The target is a response regulator transcription factor from Actinomycetes, possibly a single domain of it: MYGDQGDRNQAIHRLKEALAGYRQAGADRDQARVRRRLRRLGIRDRHWTAVPGKPVSGWNSLTHTEQAIAELVAQGLNNKQVAGRMYLSPHTVAHHLRQAFRKLSIASRVELTRIVIERT

The starting antibody Fv, numbered sequentially along each chain, is: VH: EVQLQQSGVELVRAGSSVKMSCKASGYTSNYYLMNWVKQRPGQGLEWIGYNYIGDGDTAYNEKFKGKTTLTVDKSSSTAYMQLRSLTSEDSAVYFCARLDEETYYSYWDYWGQGTTLTVSS VL: DIQMTQIPSSLSASLGDRVSISCRASQDIYNVLNWYQQKPDGTIKLLIYFASKLQSGVPSRFSGSGSGTDYSLTISNLEQEDIATYFCQQALRMPLTFGGGTKLEIK

Computed backbone of the complex, before any changes:
Amino acid sequence: MYGDQGDRNQAIHRLKEALAGYRQAGADRDQARVRRRLRRLGIRDRHWTAVPGKPVSGWNSLTHTEQAIAELVAQGLNNKQVAGRMYLSPHTVAHHLRQAFRKLSIASRVELTRIVIERT
Amino acid sequence: EVQLQQSGVELVRAGSSVKMSCKASGYTSNYYLMNWVKQRPGQGLEWIGYNYIGDGDTAYNEKFKGKTTLTVDKSSSTAYMQLRSLTSEDSAVYFCARLDEETYYSYWDYWGQGTTLTVSS
Amino acid sequence: DIQMTQIPSSLSASLGDRVSISCRASQDIYNVLNWYQQKPDGTIKLLIYFASKLQSGVPSRFSGSGSGTDYSLTISNLEQEDIATYFCQQALRMPLTFGGGTKLEIK
């Protein structure tokens, strides 16, 4: 596969970063794909939940619904408008948004918007 | 105009608990967070956490999780903060401040007048 | 946590002076910074949000500037009612944090 230990270690590092990202995003299919690759490199699942020196955080901690709401908020929609688009109540939208804020450790729609834009 | 009225001065013994209130009145939406802040003399302002008035959801500064419990009464638009196991370090002025959750910018536009807590040994 | 360092801690100036108060964040806060005024009676109000946006009803002699980690509040043409303690606040990430405050006195 790789010709020396450094290349293998870099591949493992990148795959662990991808797994942490997909896990935070709730992307189960992508997580399974990355886990299969890590198993081929001999890495056990319990070593995949953290990358040394880099905290697990960010967008990948959000559910699919939380991500969808965040994307609409980043377009400038208020909770009522998001609720209309997603066939939810404004109360349910607000709940998901607060969960996203806590998971991201953010406090403003400005920062949520920046996070969404930087990922696209 | 929105007004935030906080409960009055509290003098309490060490080891006890206290519960203070912050009531919103005037024209306001149902989508706001009530933030709580501690101010000790010679020490700056510390964010404690918030209540969401709509359903009582909360977030806490980790520093205050074991010290505080934040609750709401939605029907009266009143947020409550309970402090437990009081010590002299809890003697401070406590403020509530509103964040309208619908605003794009995260700023606190209305503040309560503060509740002074004195913990005696 | 994002630490907010505010200088000076106290400031004495004359009526009509122009003063500036500095606020530095321990990391980039992307202009998500607010300024609050606490009057001597303890009441607090918002002056500036998002680094430079003036809150409704605040006199235009107050202004905010800065970016990245370095921000400032400027008060031009000081008036007697400006006697107060001023606080910056980052509102980017939890836990929300404040500068240590600047107590402004008029000579």

Every structure and binding outcome here comes from prediction, and nothing was measured.

What does heavy Tyr50Trp + heavy Tyr105Trp + light Leu96Trp do to the starting design?

It is predicted to be severely damaging. Originally, heavy Tyr105 rests on target Val110, heavy Tyr50 grazes target Arg98 and Arg102, and light Leu96 grazes target Ala107. The mutant has no reliable pose, perhaps because these sites cannot hold so much added bulk. The parent sequence, meaning the best design so far, is unchanged.

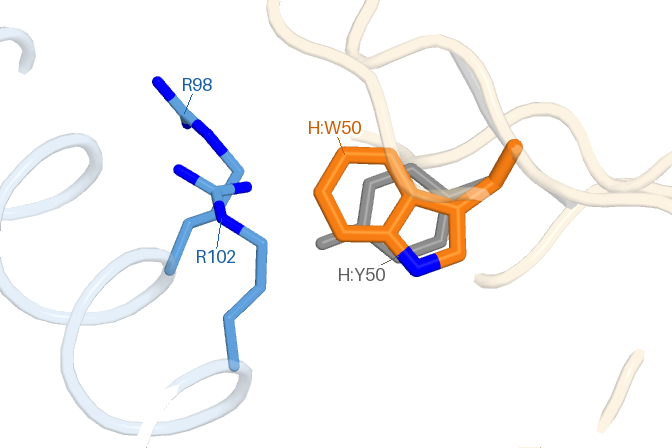
Heavy Tyr50Trp beside target Arg98 and Arg102, with the old side chain gray, the new one orange and target residues blue. These views use one predicted model apiece and draw its polar contacts as dashes; the discussion ignores those that don't recur across predictions.

How does heavy Tyr50Thr + light Tyr30Glu + light Ala91Lys fare?

Computed binding goes down sharply, and the mutant cannot be placed with confidence. Glutamate might seem a good partner for target Arg114, but it removes the ring that light Tyr30, in CDR-L1, lays against that residue. Lysine also puts a long, charged chain where light Ala91 skims target Ala107 and Ser108. Either could contribute.

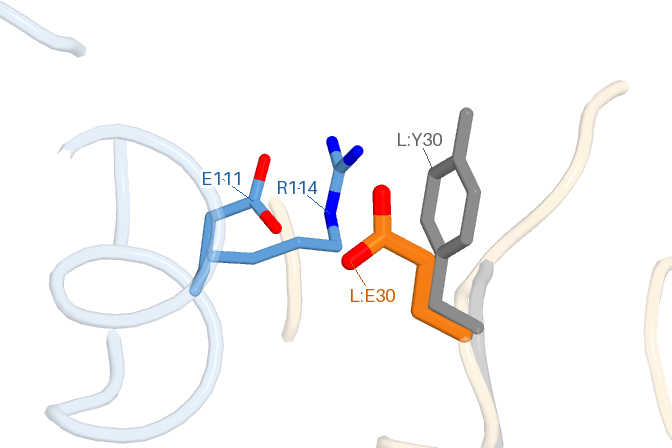
Light Tyr30Glu near target Glu111 and Arg114.

What follows from heavy Ser106Leu + light Tyr30Trp + light Val32Tyr?

This mutant is computed to be highly unfavorable. In the parent sequence, heavy Ser106 hydrogen-bonds to the backbone of target Ala107, and light Val32 sits against target Val110. Leucine cannot make that side-chain bond, and the larger light-chain residues may crowd the site, though no dependable pose confirms this.

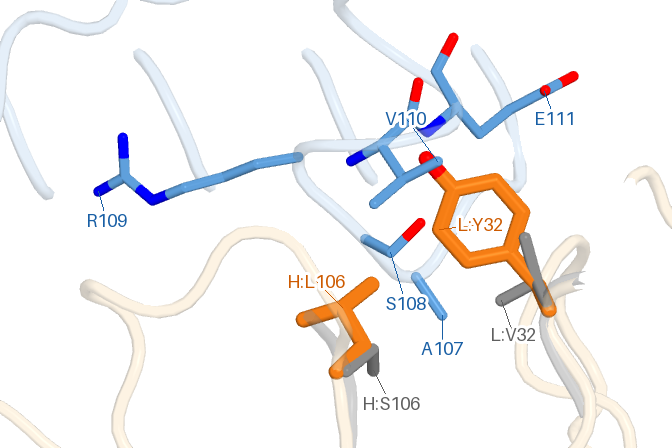
Heavy Ser106Leu and light Val32Tyr beside target Ala107 through Glu111.

What happens in CDR-L3 with light Leu92Tyr + light Arg93Tyr?

The pair is predicted to be very damaging, and no clear pose emerges. Light Leu92 lies against target Glu111, while light Arg93 forms a salt bridge with that glutamate and a hydrogen bond to the backbone of target Leu104. Tyrosine cannot supply the positive charge, a plausible part of the loss.

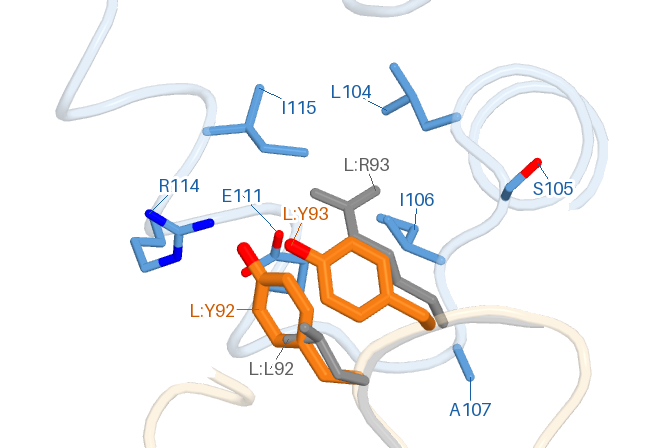
Light Leu92Tyr and Arg93Tyr among target residues including Leu104, Ala107 and Glu111.

Where does light Tyr30Leu + light Val32Ile + light Phe50Tyr lead?

Computed binding goes down, and the pose becomes uncertain. Light Val32 and Phe50 normally give target Val110 a nonpolar cover. An extra methyl or hydroxyl may disturb that fit, and leucine lacks the flat face that light Tyr30 offers target Arg114.

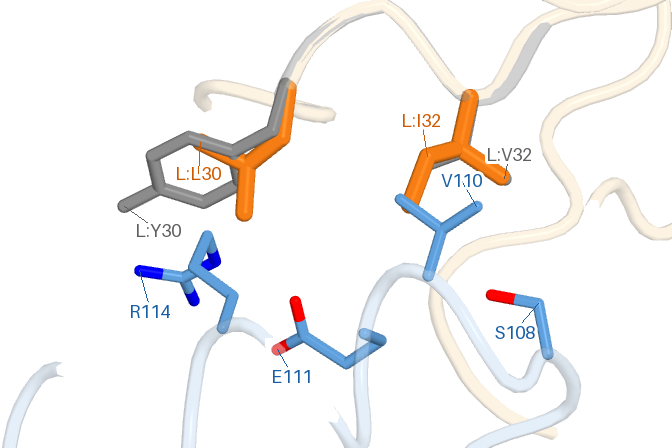
Light Tyr30Leu and Val32Ile near target Val110, Glu111 and Arg114.

What is the effect of heavy Ala59Ser + heavy Tyr104Arg + light Leu92Glu?

It is computed to be unfavorable. Heavy Ala59 only brushes target Arg102, but heavy Tyr104 leans on target Arg109 and Val110. The mutations would put arginine beside target Arg109 and glutamate beside target Glu111. Like-charge repulsion is a reasonable inference, although the mutant gives no trustworthy pose.

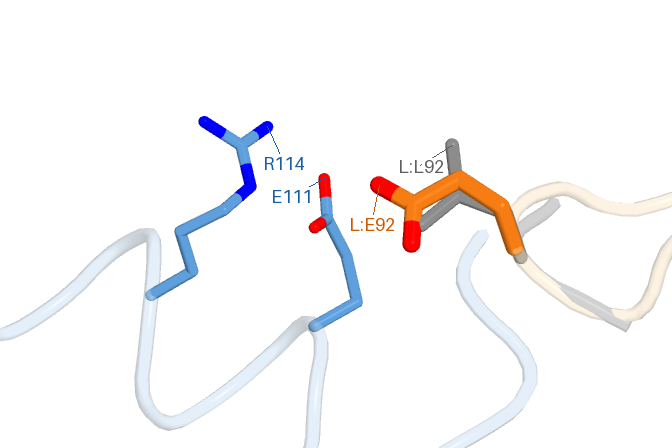
Light Leu92Glu near target Glu111 and Arg114.

How does heavy Tyr50Gly + heavy Glu101Asp + light Tyr30Phe compare?

It is predicted to be tolerated, with no real gain, so the parent sequence stays. Heavy Asp101 keeps the salt bridge to target Arg98 and adds a hydrogen bond to target Asn79, while light Phe30 still rests on target Arg114. Heavy Gly50 makes no lasting contact. Elsewhere, heavy Tyr52 gains a hydrogen bond to target His91, but heavy Asp55 and Asp57 lose their bridges to target Arg98. Gains and losses may cancel.

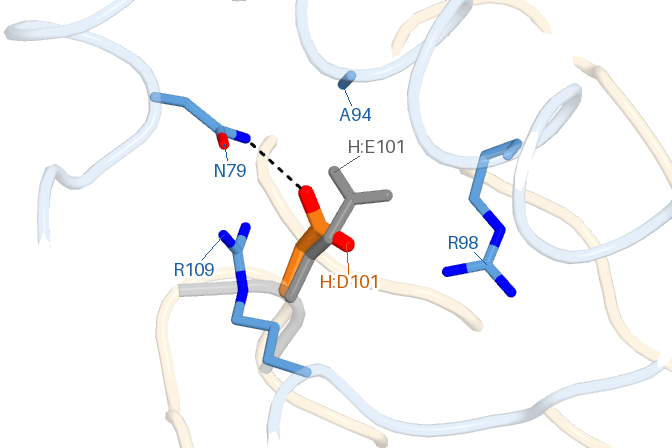
Heavy Glu101Asp with target Asn79, Ala94, Arg98 and Arg109.

What comes of heavy Glu102Gly + heavy Tyr104Asp + light Asn31Gly?

This mutant is predicted to be strongly advantageous and becomes the parent sequence. In CDR-H3, heavy Asp104 gives up the tyrosine's contacts with target Val110 and Thr113 but forms a salt bridge with target Arg109. Heavy Gly102 loses the hydrogen bond to target Asn79, and light position 31 has no steady contact before or after. Heavy Asp57 also gains a hydrogen bond to target Gln99, and light Leu92 reaches target Val110. Charge pairing is an appealing explanation, but the glycines may help by letting the loops settle.

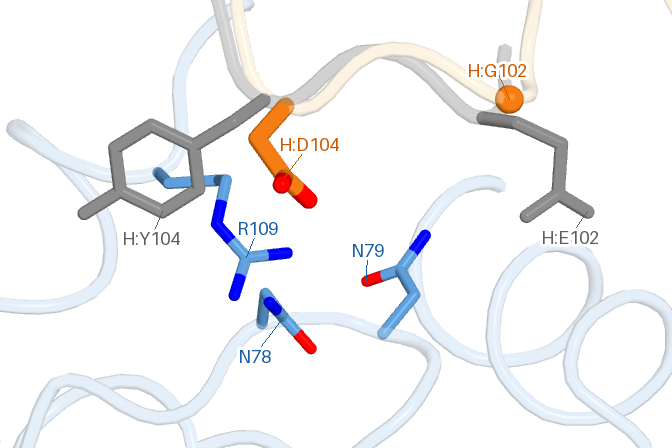
Heavy Tyr104Asp and Glu102Gly near target Asn78, Asn79 and Arg109.

What does heavy Tyr50Ala + light Leu92Gly do?

Computed binding goes down steeply, leaving no convincing pose. Light Leu92 now covers target Val110 and Glu111 while its backbone bonds to that of target Ala107 and Ser108. Glycine removes the cover and may loosen the loop. It is the likelier cause, since an earlier mutant tolerated shrinking heavy Tyr50.

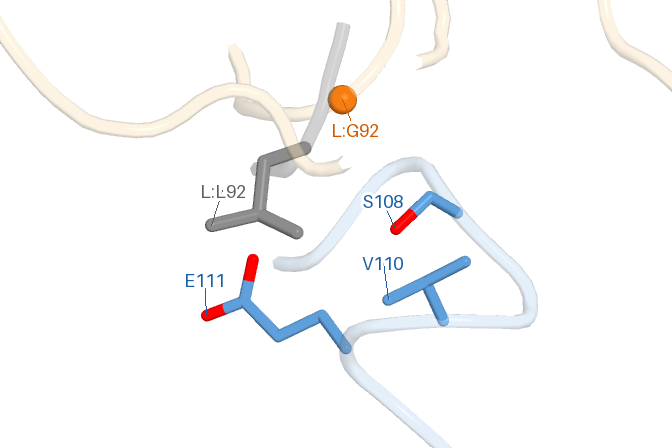
Light Leu92Gly beside target Ser108, Val110 and Glu111.

What is the result of heavy Tyr31Gln + heavy Tyr52Trp?

The combination is predicted to be damaging. Heavy Gln31 trades ring packing against target His91 for a hydrogen bond, and heavy Trp52 rests on target Arg98 as the tyrosine did. An exposed hydrogen bond may be worth less than the packing, but the contacts do not settle the cause.

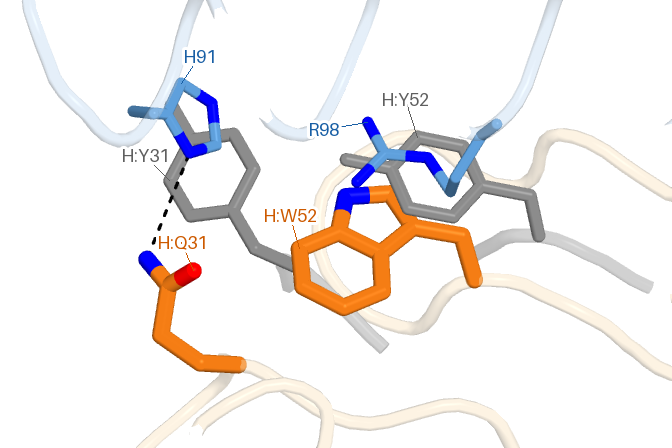
Heavy Tyr31Gln and Tyr52Trp with target His91 and Arg98.

How does heavy Tyr32Phe + light Ala51Arg turn out?

It is computed to be favorable, and both mutations join the parent sequence. Neither position, in CDR-H1 and CDR-L2 respectively, touches the target consistently before or after. Contacts therefore do not explain the gain, which may be indirect.

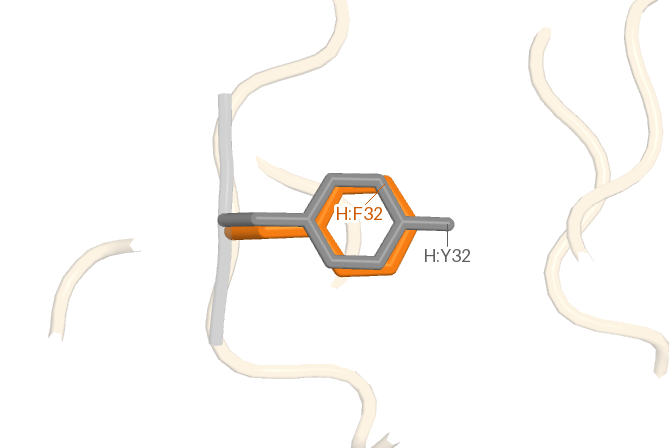
Heavy Tyr32Phe, with no target residue close enough to draw.

What about heavy Tyr105Asn + heavy Ser106Asn?

Computed binding barely moves, and the mutations are not kept. Heavy position 105 by now has no steady contact with either side chain. Heavy Asn106 preserves the hydrogen bond to the backbone of target Ala107, suggesting that another small donor can serve, although light Val32 loses touch with target Ser108.

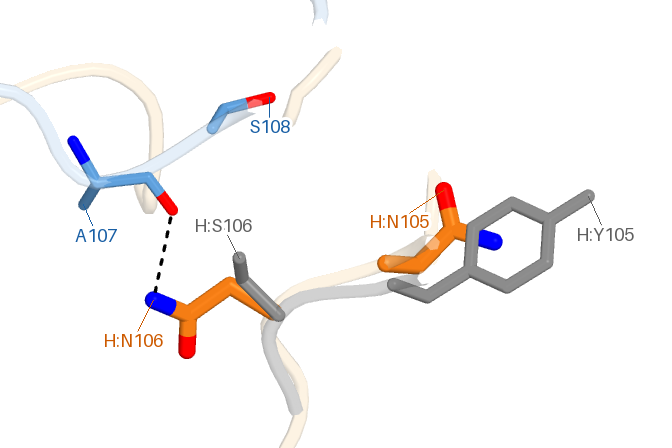
Heavy Tyr105Asn and Ser106Asn near target Ala107 and Ser108.

What happens with heavy Asp104His + light Tyr30Phe + light Ala91Ser?

The mutant is computed to be unfavorable. Heavy His104 loses the salt bridge and hardly reaches target Arg109. Light Phe30 keeps its packing on target Arg114 but lacks the hydrogen bond that tyrosine now makes, a bond absent when this mutation was tolerated earlier. Light Ser91 remains a marginal contact, while light Leu92 loses its hold on target Ser108 and Val110. Any of these losses could matter.

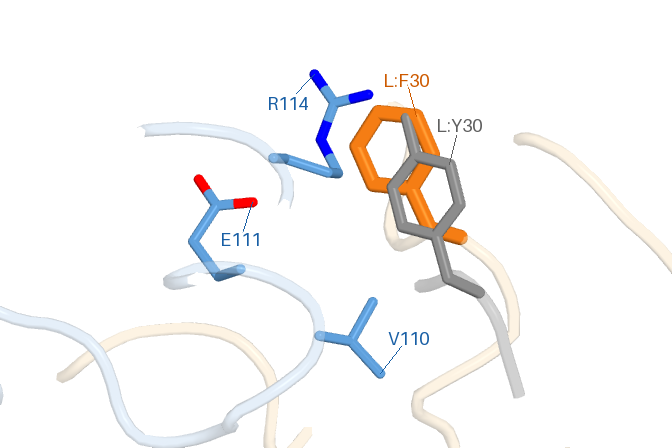
Light Tyr30Phe near target Val110, Glu111 and Arg114.

How does heavy Tyr31Arg + heavy Tyr52Trp + light Tyr30Gln fare?

It is predicted to be heavily damaging, with no credible pose. The replaced tyrosines lie against target His91, Arg98 and Arg114, respectively. The milder loss in the earlier heavy Trp52 mutant suggests that heavy Arg31 or light Gln30 adds to the harm.

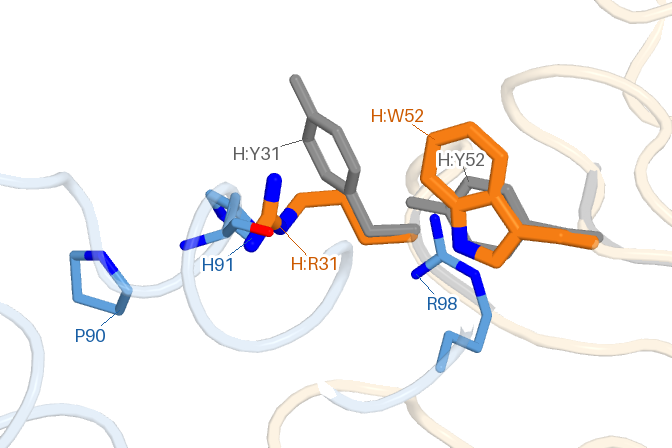
Heavy Tyr31Arg and Tyr52Trp near target Pro90, His91 and Arg98.

The best design carries heavy Tyr32Phe + heavy Glu102Gly + heavy Tyr104Asp + light Asn31Gly + light Ala51Arg. It has a confidently modelled interface, and its computed binding is far above that of the start: VH: EVQLQQSGVELVRAGSSVKMSCKASGYTSNYFLMNWVKQRPGQGLEWIGYNYIGDGDTAYNEKFKGKTTLTVDKSSSTAYMQLRSLTSEDSAVYFCARLDEGTDYSYWDYWGQGTTLTVSS VL: DIQMTQIPSSLSASLGDRVSISCRASQDIYGVLNWYQQKPDGTIKLLIYFRSKLQSGVPSRFSGSGSGTDYSLTISNLEQEDIATYFCQQALRMPLTFGGGTKLEIK

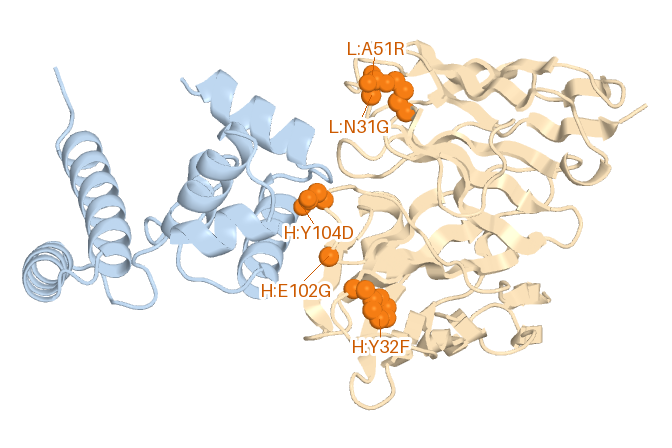
The final complex, with the target pale blue, the binder pale orange and side chains that differ from the start as orange spheres.

The predictions favor acidic side chains facing the target's arginines: heavy Asp104 at Arg109, heavy Glu101 or an aspartate at Arg98, and heavy Asp57 at Arg102. They favor tyrosines at heavy 31, heavy 52 and light 30, against target His91, Arg98 and Arg114. Target Val110 suits the nonpolar cover of light Val32, Phe50 and Leu92, and target Glu111 pairs with light Arg93. The target backbone at Ser105, Ala107 and Ser108 takes hydrogen bonds from the CDR-L3 backbone, with a small donor at heavy 106 also reaching Ala107.

Although no mutation was tested alone, the predictions argue against adding bulk around target Ala107 to Val110, placing like charges beside target Arg109 or Glu111, removing the contacting tyrosine rings, and replacing light Leu92.